The target is TsaE from Candidatus Kaiserbacteria, a protein involved in making the tRNA modification threonylcarbamoyladenosine. The site considered here combines a short strand, neighboring loops and part of a helix, and presents both hydrophobic and charged side chains.

Target sequence: MKVTEIKINSLEELDAYGIDLLTQLQIKDRDKAVVLALSGDLGAGKTTLVQTIARDLGVIEVVTSPTFVIMKQYETSDKYFSKLIHIDAYRIEDVTEMKPLGFENLLKQANTLICIEWAERIKPLLPKDTLTLELANNNNGTHTIKSHG

The binder is an antibody Fv, made of the variable domains of a heavy chain (HC) and a light chain (LC).

Starting design: VH: EVQLQESGPSLVKPSQTLSLTCSVTGDSITSNWWSWIRKFPGNKLEYMGYIDDEGNTYYHPSLKSRISITRDTSKNQYYLQLNSVTTEDTATYYCARMPLDYWGQGTSVTVSS VL: DIVLTQSPATLSVTPGDSVSLSCRASQSLYKALHWYQQKSHESPRLLIKYASELESGIPSRFSGSGSGTDFTLSINSVETEDFGMYFCQQSLMEPLTFGGGTKLEIK

The predicted pose of the binder on its target:
Amino acid sequence: MKVTEIKINSLEELDAYGIDLLTQLQIKDRDKAVVLALSGDLGAGKTTLVQTIARDLGVIEVVTSPTFVIMKQYETSDKYFSKLIHIDAYRIEDVTEMKPLGFENLLKQANTLICIEWAERIKPLLPKDTLTLELANNNNGTHTIKSHG
Amino acid sequence: EVQLQESGPSLVKPSQTLSLTCSVTGDSITSNWWSWIRKFPGNKLEYMGYIDDEGNTYYHPSLKSRISITRDTSKNQYYLQLNSVTTEDTATYYCARMPLDYWGQGTSVTVSS
Amino acid sequence: DIVLTQSPATLSVTPGDSVSLSCRASQSLYKALHWYQQKSHESPRLLIKYASELESGIPSRFSGSGSGTDFTLSINSVETEDFGMYFCQQSLMEPLTFGGGTKLEIK
């Protein structure tokens, strides 16, 4: 269980972090979905990080925040994760309602990466091996990413 | 108050391109997401796509090969272009702000020879 | 695509009646369902967002309920200006889809 903290000073550094992060996710057991949980205030960089990961996975579509839609699914060209699922849990107020959405079945999908923004809203439903990132905008052009492996 | 107004031709010939303009007042098109929706004869509504606050687009998969949504931030306008129209594209076209809380009046477009 | 089935297709009532309109989804939406009114020769108007949140400026005689697959729009004491079409719309996932509508008409 590692807790690490890094400072991101540029988009180039975020891209490098995203590549390293994706490598860490790709070595996990892919017989079920791998979950990346993102927390942090508005403007903390959650969606930007998902865009970086999606680009590295070969997602053709422009990945946008699912602000007005709860979940989006993307096909990838990655040999490890054939599907990317992007969820915004901001408006989830009752986690028991996630079961009818089929979230448990999403978690069983092989070769699937699930990125969840505002994941603290559904924390009880997350797998124990979920990689959690806390992102913060330092308000000086830099961002902090705190990892809970 | 946010207001949207569609403009464009009311008649388009098959195989031509339908081009519509949405003029927005009371809000900046760089501050929200902006959609096109159409209503067919028989009251069926179809969500066609959107352009987001950064200029990125989403298109309904059935339209993806022939639809384009663009914007001109200096005019506070966004546009629909639908190529290779057929009579099945005859509909009332609406522009709307996400989350579909403000709609234009709608413009009736007939595709006919 | 998520299919929304509205019932009844037409509802004939007298002003003052209370009515309920149904929207059923082909899969669970949680609360990502919204209701619109469209009067003759007008554009759609948002009434209810996220199943039960009344939009600002909408009369309190309108209310929404439900979650999952079964949703209801209720109008307590229908007024003459309420006649028209009512549509549900889902925002769980793309493509965004609408129901086929319910026509509320005077008996």
């Amino acid at each position: 269980m590692k807790v690490t903290e890094i400072k991101i000073n540029s988009l180039e550094e975020l891209d490098a972090y995203g590549i390293d992060l994706l490598t860490q996710l790709q070595i996990k057991d892919r017989d079920k979905a791998v979950v990346l949980a993102l927390s942090g205030d508005l403007g903390a960089g959650k969606t930007t990080l998902v865009q970086t990961i999606a680009r590295d996975l070969g997602v053709i579509e422009v990945v946008t925040s699912p602000t007005f839609v709860i979940m989006k699914q993307y096909e990838t060209s990655d040999k490890y994760f054939s599907k990317l699922i992007h969820i915004d849990a901001y408006r989830i107020e009752d986690v028991t309602e996630m079961k009818p959405l089929g979230f448990e079945n999403l978690l069983k999908q092989a070769n699937t990466l699930i990125c969840i923004e505002w994941a603290e809203r559904i924390k009880p439903l997350l797998p124990k091996d979920t990689l959690t990132l806390e992102l913060a905008n330092n308000n000086n052009g830099t961002h902090t990413i705190k990892s809970h492996g | 108050e946010v207001q949207l107004q569609e403009s464009g031709p009311s008649l388009v010939k098959p195989s031509q391109t339908l081009s519509l303009t949405c003029s927005v007042t009371g809000d900046s098109i760089t501050s929200n997401w902006w959609s096109w929706i159409r209503k067919f004869p028989g009251n069926k509504l179809e969500y066609m796509g959107y352009i987001d606050d950064e200029g990125n687009t989403y298109y309904h998969p059935s339209l993806k090969s022939r639809i384009s949504i663009t914007r001109d931030t200096s005019k506070n306008q966004y546009y629909l272009q639908l190529n290779s129209v057929t009579t099945e594209d005859t509909a009332t076209y609406y522009c709307a702000r996400m989350p579909l809380d403000y709609w234009g009046q709608g413009t009736s477009v007939t595709v006919s020879s | 695509d998520i299919v929304l089935t509205q019932s009844p297709a037409t509802l004939s009532v007298t002003p003052g009646d209370s009515v309920s309109l149904s929207c059923r989804a082909s899969q669970s939406l949680y609360k990502a369902l919204h209701w619109y009114q469209q009067k003759s020769h007008e554009s759609p108007r948002l009434l209810i967002k996220y199943a039960s949140e009344l939009e600002s400026g909408i009369p309190s005689r309108f209310s929404g309920s439900g979650s999952g697959t079964d949703f209801t729009l209720s109008i307590n004491s229908v007024e003459t200006e309420d006649f028209g079409m009512y549509f549900c719309q889902q925002s769980l996932m793309e493509p965004l889809t609408f129901g086929g509508g319910t026509k509320l008409e005077i008996k």

Residues are numbered sequentially along each chain. Binder residues carry the prefix HC or LC, and those without a prefix belong to the target. All structures and binding effects described here are computed, not measured. The starting design has no reliable predicted placement on the target, and it serves as the first point of comparison.

It seems that HC W33A, when placed in the starting design, is favorable to predicted binding. The Fv now adopts a defined position, with the new alanine in CDR-H1 resting against target F68. A bulky indole may have left too little room for that phenyl ring, although there is no dependable starting complex in which to check. The change is carried forward.

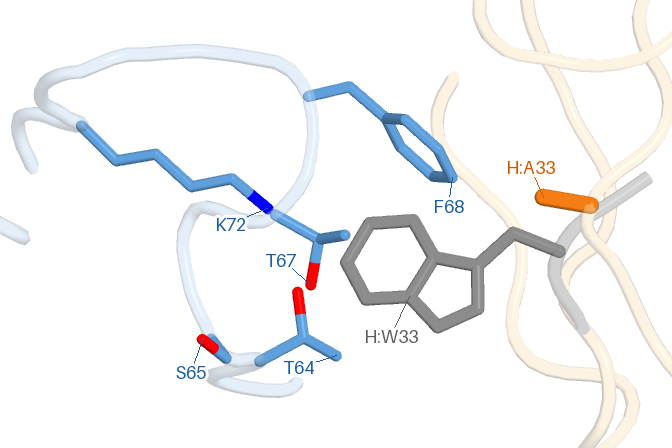
HC W33A, with the old side chain in gray, the new one in orange, and target residues including T64, F68 and K72 in blue. Throughout, dashed lines are the polar contacts of just the one model drawn; some don't hold up in repeat predictions, and the text doesn't count them.

Applied to the best design so far, LC L92F favors binding in the model. The leucine in CDR-L3 already forms backbone-to-backbone hydrogen bonds with target I70 and M71 and packs against I70 and L101. Phenylalanine keeps these interactions and adds packing against M71, which suggests that the larger ring fills this hydrophobic patch more completely. LC S28 loses contacts with P100 and L101, and LC M93 loses its packing on M71, but the variant becomes the best design so far.

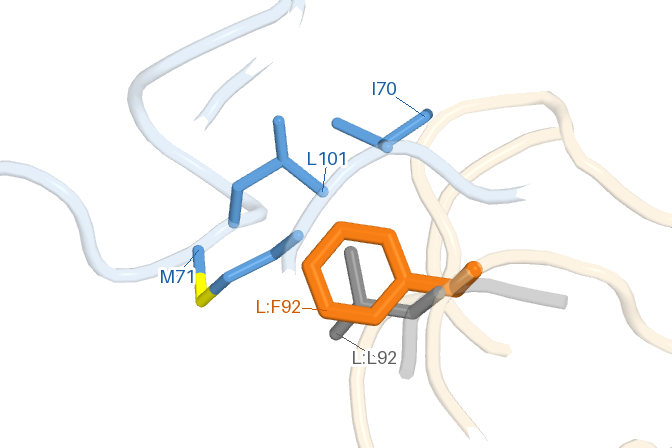
LC L92F beside target I70, M71 and L101.

HC P99W is worth a look, because it is predicted to impair binding to the target. The CDR-H3 proline only grazes F68, whereas tryptophan packs against it, so the contacts alone do not explain the loss. Proline restricts backbone motion and may hold the loop in a useful shape. It stays in the design.

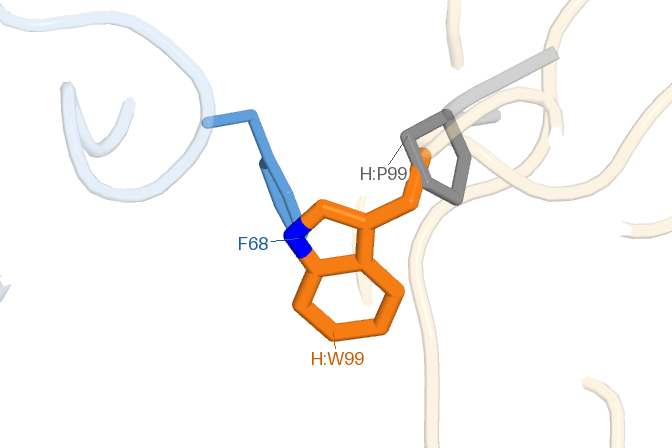
HC P99W next to target F68.

It seems that LC F92R, when placed in the best design so far, is strongly unfavorable to predicted binding. Phenylalanine lies against I70, M71 and L101, but with arginine the Fv has no reliable placement. A likely reason is that a charged guanidinium group must shed water to enter this patch, and nonpolar neighbors offer little in return. The change is dropped.

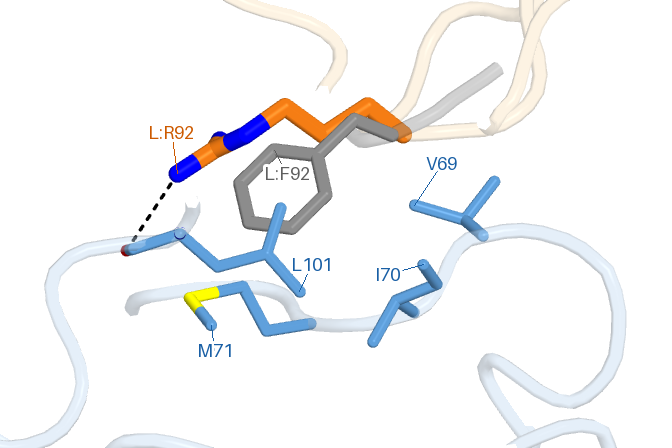
LC F92R with target V69, I70, M71 and L101.

Applied to the best design so far, LC E94Y is expected to disfavor binding. The CDR-L3 glutamate packs against target K72 and forms a salt bridge with it. Tyrosine packs against both V69 and K72 but has no charge to pair with the lysine. Elsewhere, HC P99 gains packing on F68 and LC S28 gains a hydrogen bond to the L101 backbone. These additions apparently do not repay the lost salt bridge, and glutamate is retained.

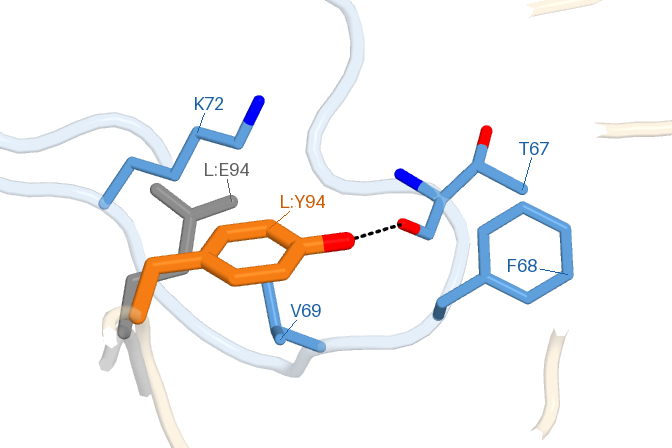
LC E94Y near target T67, F68, V69 and K72.

LC S28D deserves a look, because it improves computed binding. In CDR-L1, serine hydrogen-bonds to the P100 backbone and touches L101. Aspartate instead hydrogen-bonds to the K99 backbone and packs against that residue, whose positive charge may suit a nearby carboxylate.

The effects spread across the interface. HC K64 gains a salt bridge with E61, LC K31 packs against E97, and LC Y30 gives up packing on L101 while gaining a hydrogen bond to the D94 backbone. The benefit may therefore come partly from a shift in how the whole Fv sits. The change is kept.

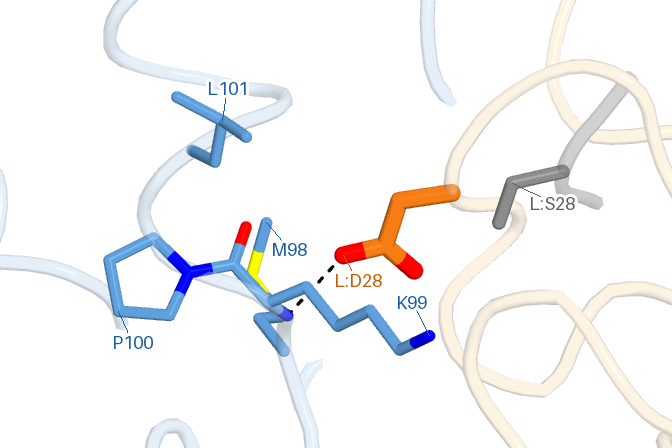
LC S28D alongside target M98, K99, P100 and L101.

It seems that LC M93L, introduced into the best design so far, is unfavorable to modelled binding. Both side chains pack against M71 and Q73 on the target strand. The variant even gains a hydrogen bond from HC Y50 to T64 and packing of LC A32 against I70, so the contacts give no clear reason for the decline. The variant is set aside.

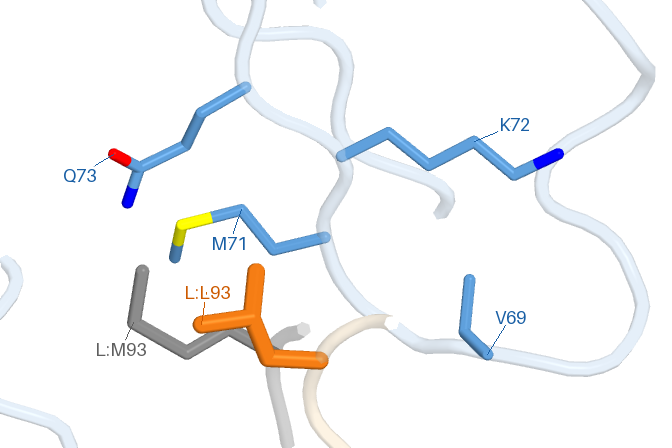
LC M93L with target V69, M71, K72 and Q73.

Applied to the best design so far, LC Y30F disfavors predicted binding. This CDR-L1 tyrosine packs among I70, I92, E97 and M98 and hydrogen-bonds to the backbone of E93 and D94. Phenylalanine, which lacks only the hydroxyl, retains just the packing against I92 and M98. LC K31 also loses its packing and salt bridge with E97, and LC Y50 loses its hydrogen bond to R91. The hydroxyl appears to position the ring and its neighbors, so tyrosine stays.

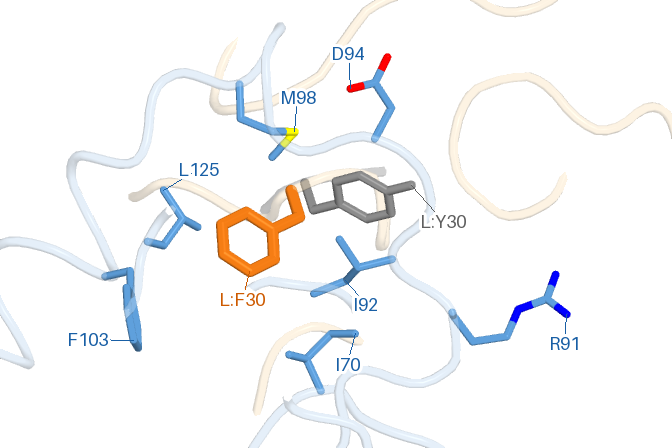
LC Y30F among target residues including I70, R91, I92, D94 and M98.

LC L96I is worth examining, because it leaves predicted binding about where it was. Leucine, near the end of CDR-L3, makes only glancing contact with V69, while isoleucine packs against it. The two side chains have the same size and similar hydrophobicity, which may be why the altered branching matters little here. The best design so far is unchanged.

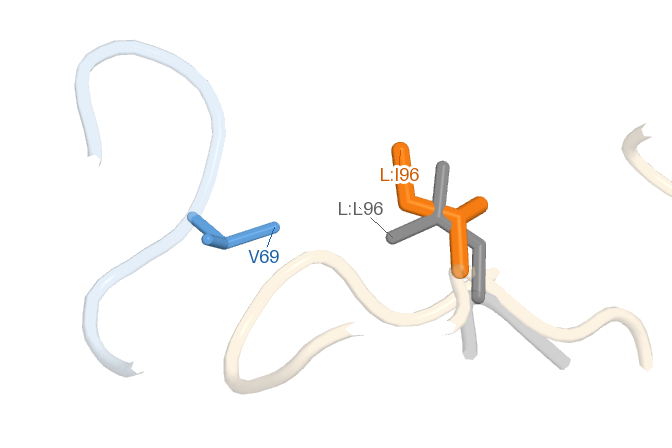
LC L96I next to target V69.

It seems that HC A33G + LC Y50R, when placed in the best design so far, is highly unfavorable to computed binding. Beforehand, HC A33 rests on F68, and LC Y50 in CDR-L2 packs against and hydrogen-bonds to R91. Afterward, no convincing complex is predicted. Glycine removes a packing methyl group and loosens the backbone, while arginine brings a positive charge toward R91. Either or both could be responsible, and neither is adopted.

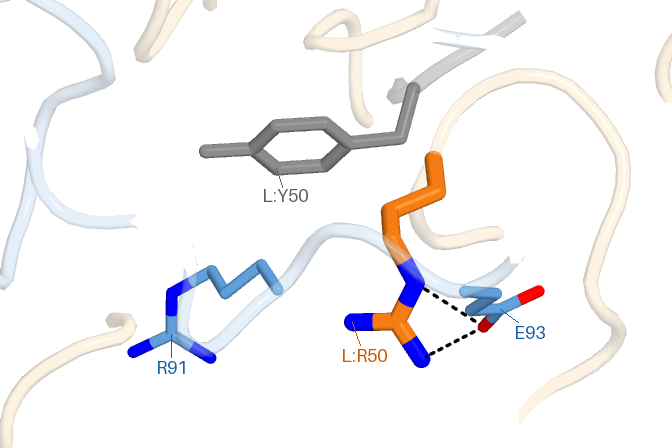
LC Y50R, one of the paired changes, with target R91 and E93.

Applied to the best design so far, LC K31N strongly disfavors binding in the model. The CDR-L1 lysine packs against E97 and forms a salt bridge with it, whereas the shorter, neutral asparagine makes no consistent contact with the target. Hydrogen bonds from LC Y30 to the E93 backbone and from LC T69 to K99 also disappear. The charge pair probably helps secure this whole side of the interface, and lysine is retained.

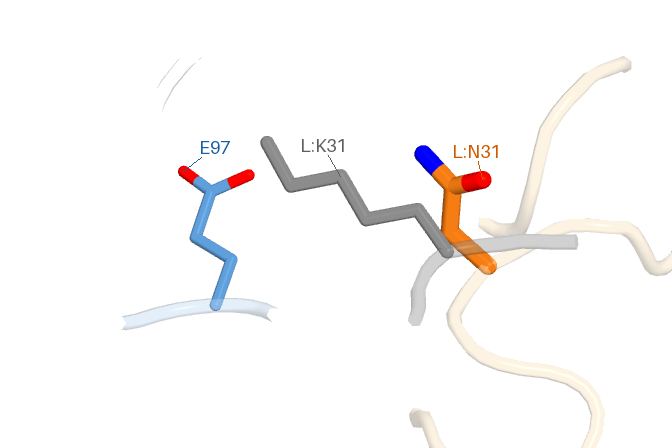
LC K31N beside target E97.

LC F92L is worth a look, because it is predicted to impair binding severely. Phenylalanine packs against I70 and M71 and pairs with their backbone, but restoring the original leucine leaves the Fv without a dependable position. Leucine did support a defined complex earlier, before LC S28D was introduced. The present arrangement may thus rely more heavily on the aromatic ring, which stays.

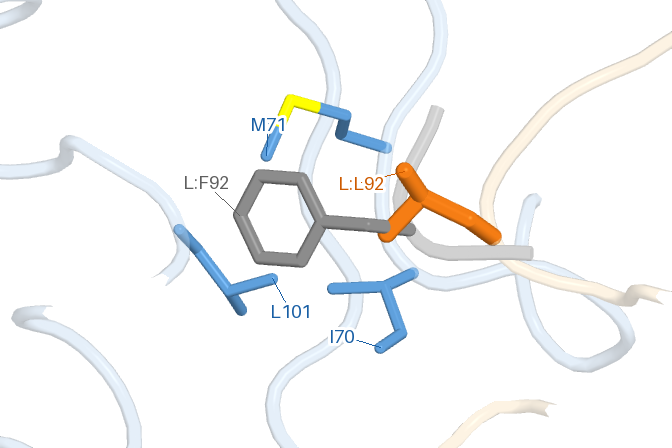
LC F92L with target I70, M71 and L101.

It seems that LC S91M, when placed in the best design so far, is inconsequential for predicted binding. The CDR-L3 serine forms a backbone-to-backbone hydrogen bond with I70. With methionine, that bond gives way to packing against V69, and LC E94 loses its own contact with V69. The gain and the losses plausibly offset each other, and the change is not carried forward.

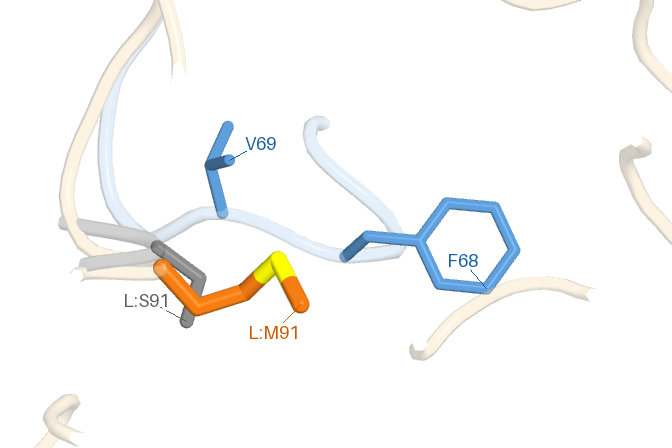
LC S91M near target F68 and V69.

Applied to the best design so far, LC Y30H + LC M93V is expected to weaken binding greatly. The Fv can no longer be placed with confidence. Histidine probably cannot match the reach of LC Y30 to the E93 and D94 backbone, and short, beta-branched valine may cover M71 and Q73 less well than methionine. The variant cannot separate these effects, and both changes are discarded.

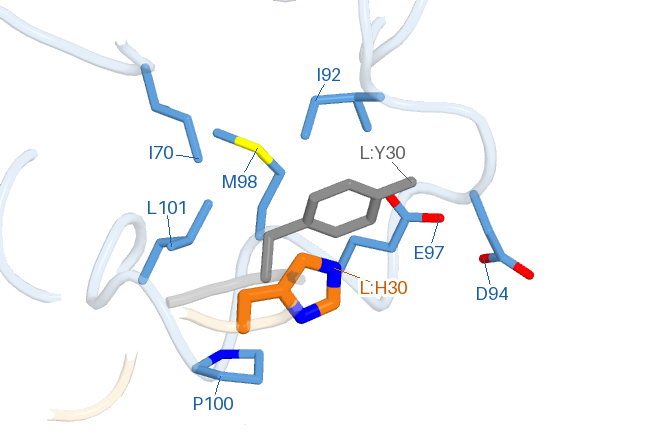
LC Y30H, one of the paired changes, among target residues including I70, I92, D94, E97 and M98.

LC M93L + LC L96I merits a look, because it improves modelled binding. LC L93 packs against M71 and Q73 as methionine did, and LC I96, like the leucine it replaces, only brushes V69. Between them, however, LC E94 gains a backbone-to-backbone hydrogen bond with M71, while LC Y30 loses its packing on I70.

Made separately in this same background, the first change was predicted to be unfavorable and the second neutral, so the benefit belongs to the pair. Together they may let CDR-L3 align more closely with the target strand. Both are carried forward.

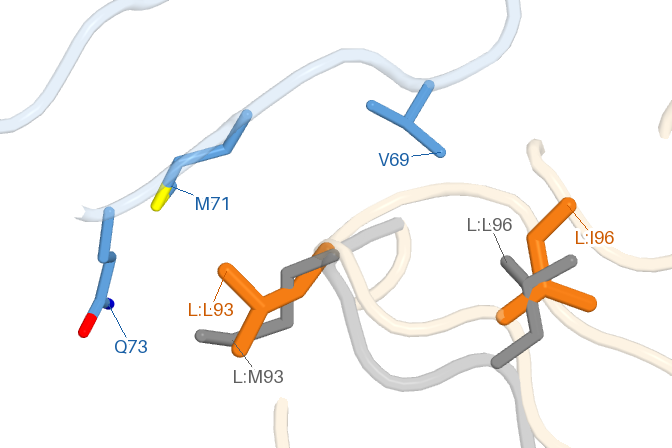
LC M93L + LC L96I with target V69, M71 and Q73.

It seems that LC F92V, introduced into the best design so far, is very unfavorable to predicted binding. With phenylalanine, this position both packs against I70 and M71 and bonds to their backbone, whereas valine yields no reliable complex. Valine is hydrophobic and generally suits extended backbones, but it is probably too short to cover the patch. Phenylalanine is retained.

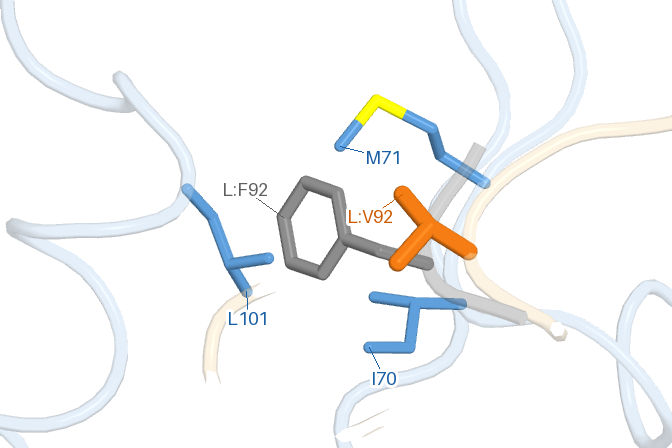
LC F92V beside target I70, M71 and L101.

Applied to the best design so far, LC D28I + LC S91L sharply disfavors computed binding. LC D28 had engaged K99 and LC S91 the I70 backbone, but the variant has no well-defined position on the target. Isoleucine removes the negative charge beside K99, and branched leucine may crowd CDR-L3. Methionine was tolerated in place of LC S91, so bulk alone is a doubtful explanation, and neither change can be singled out. The pair is rejected.

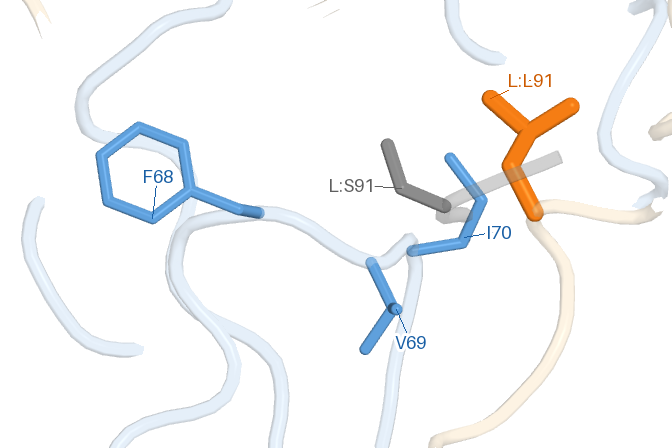
LC S91L, one of the paired changes, near target F68, V69 and I70.

The best design overall carries HC W33A + LC S28D + LC L92F + LC M93L + LC L96I. It is predicted to bind far better than the starting design, with moderate confidence in the modelled interface.

Final design: VH: EVQLQESGPSLVKPSQTLSLTCSVTGDSITSNAWSWIRKFPGNKLEYMGYIDDEGNTYYHPSLKSRISITRDTSKNQYYLQLNSVTTEDTATYYCARMPLDYWGQGTSVTVSS VL: DIVLTQSPATLSVTPGDSVSLSCRASQDLYKALHWYQQKSHESPRLLIKYASELESGIPSRFSGSGSGTDFTLSINSVETEDFGMYFCQQSFLEPITFGGGTKLEIK

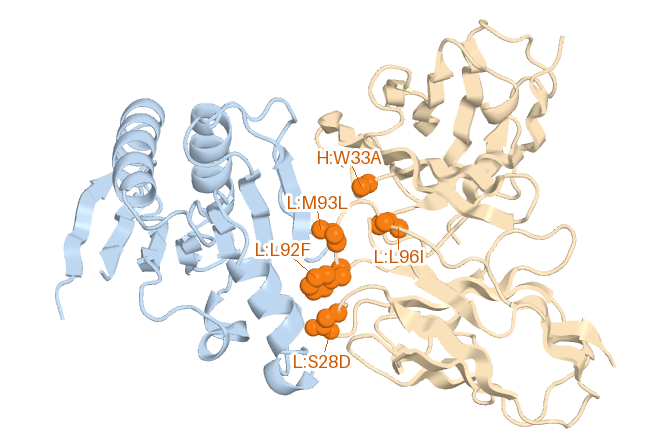
The final complex, with the target in pale blue, the binder in pale orange, and side chains that differ from the start as orange spheres.

For this target, the predictions favor a CDR-L3 that pairs its backbone with I70 and M71 through LC S91, LC F92 and LC E94. At LC position 92 they prefer phenylalanine to smaller aliphatic side chains or arginine. They also favor an acidic side chain at LC position 94, opposite K72, and leucine at LC position 93 when isoleucine accompanies it at LC position 96.

In CDR-L1, the preferred chemistry is more polar: aspartate at LC position 28 beside K99, tyrosine at LC position 30 to reach the E93 and D94 backbone, and lysine at LC position 31 to pair with E97. Around F68, where HC Y50 and HC M98 also pack, the models prefer a small alanine at HC position 33 and proline at HC position 99. The changes to avoid, by these predictions, are tryptophan at either of those two positions, loss of the LC F92 ring or the LC Y30 hydroxyl, and removal of the charges that face K72 and E97.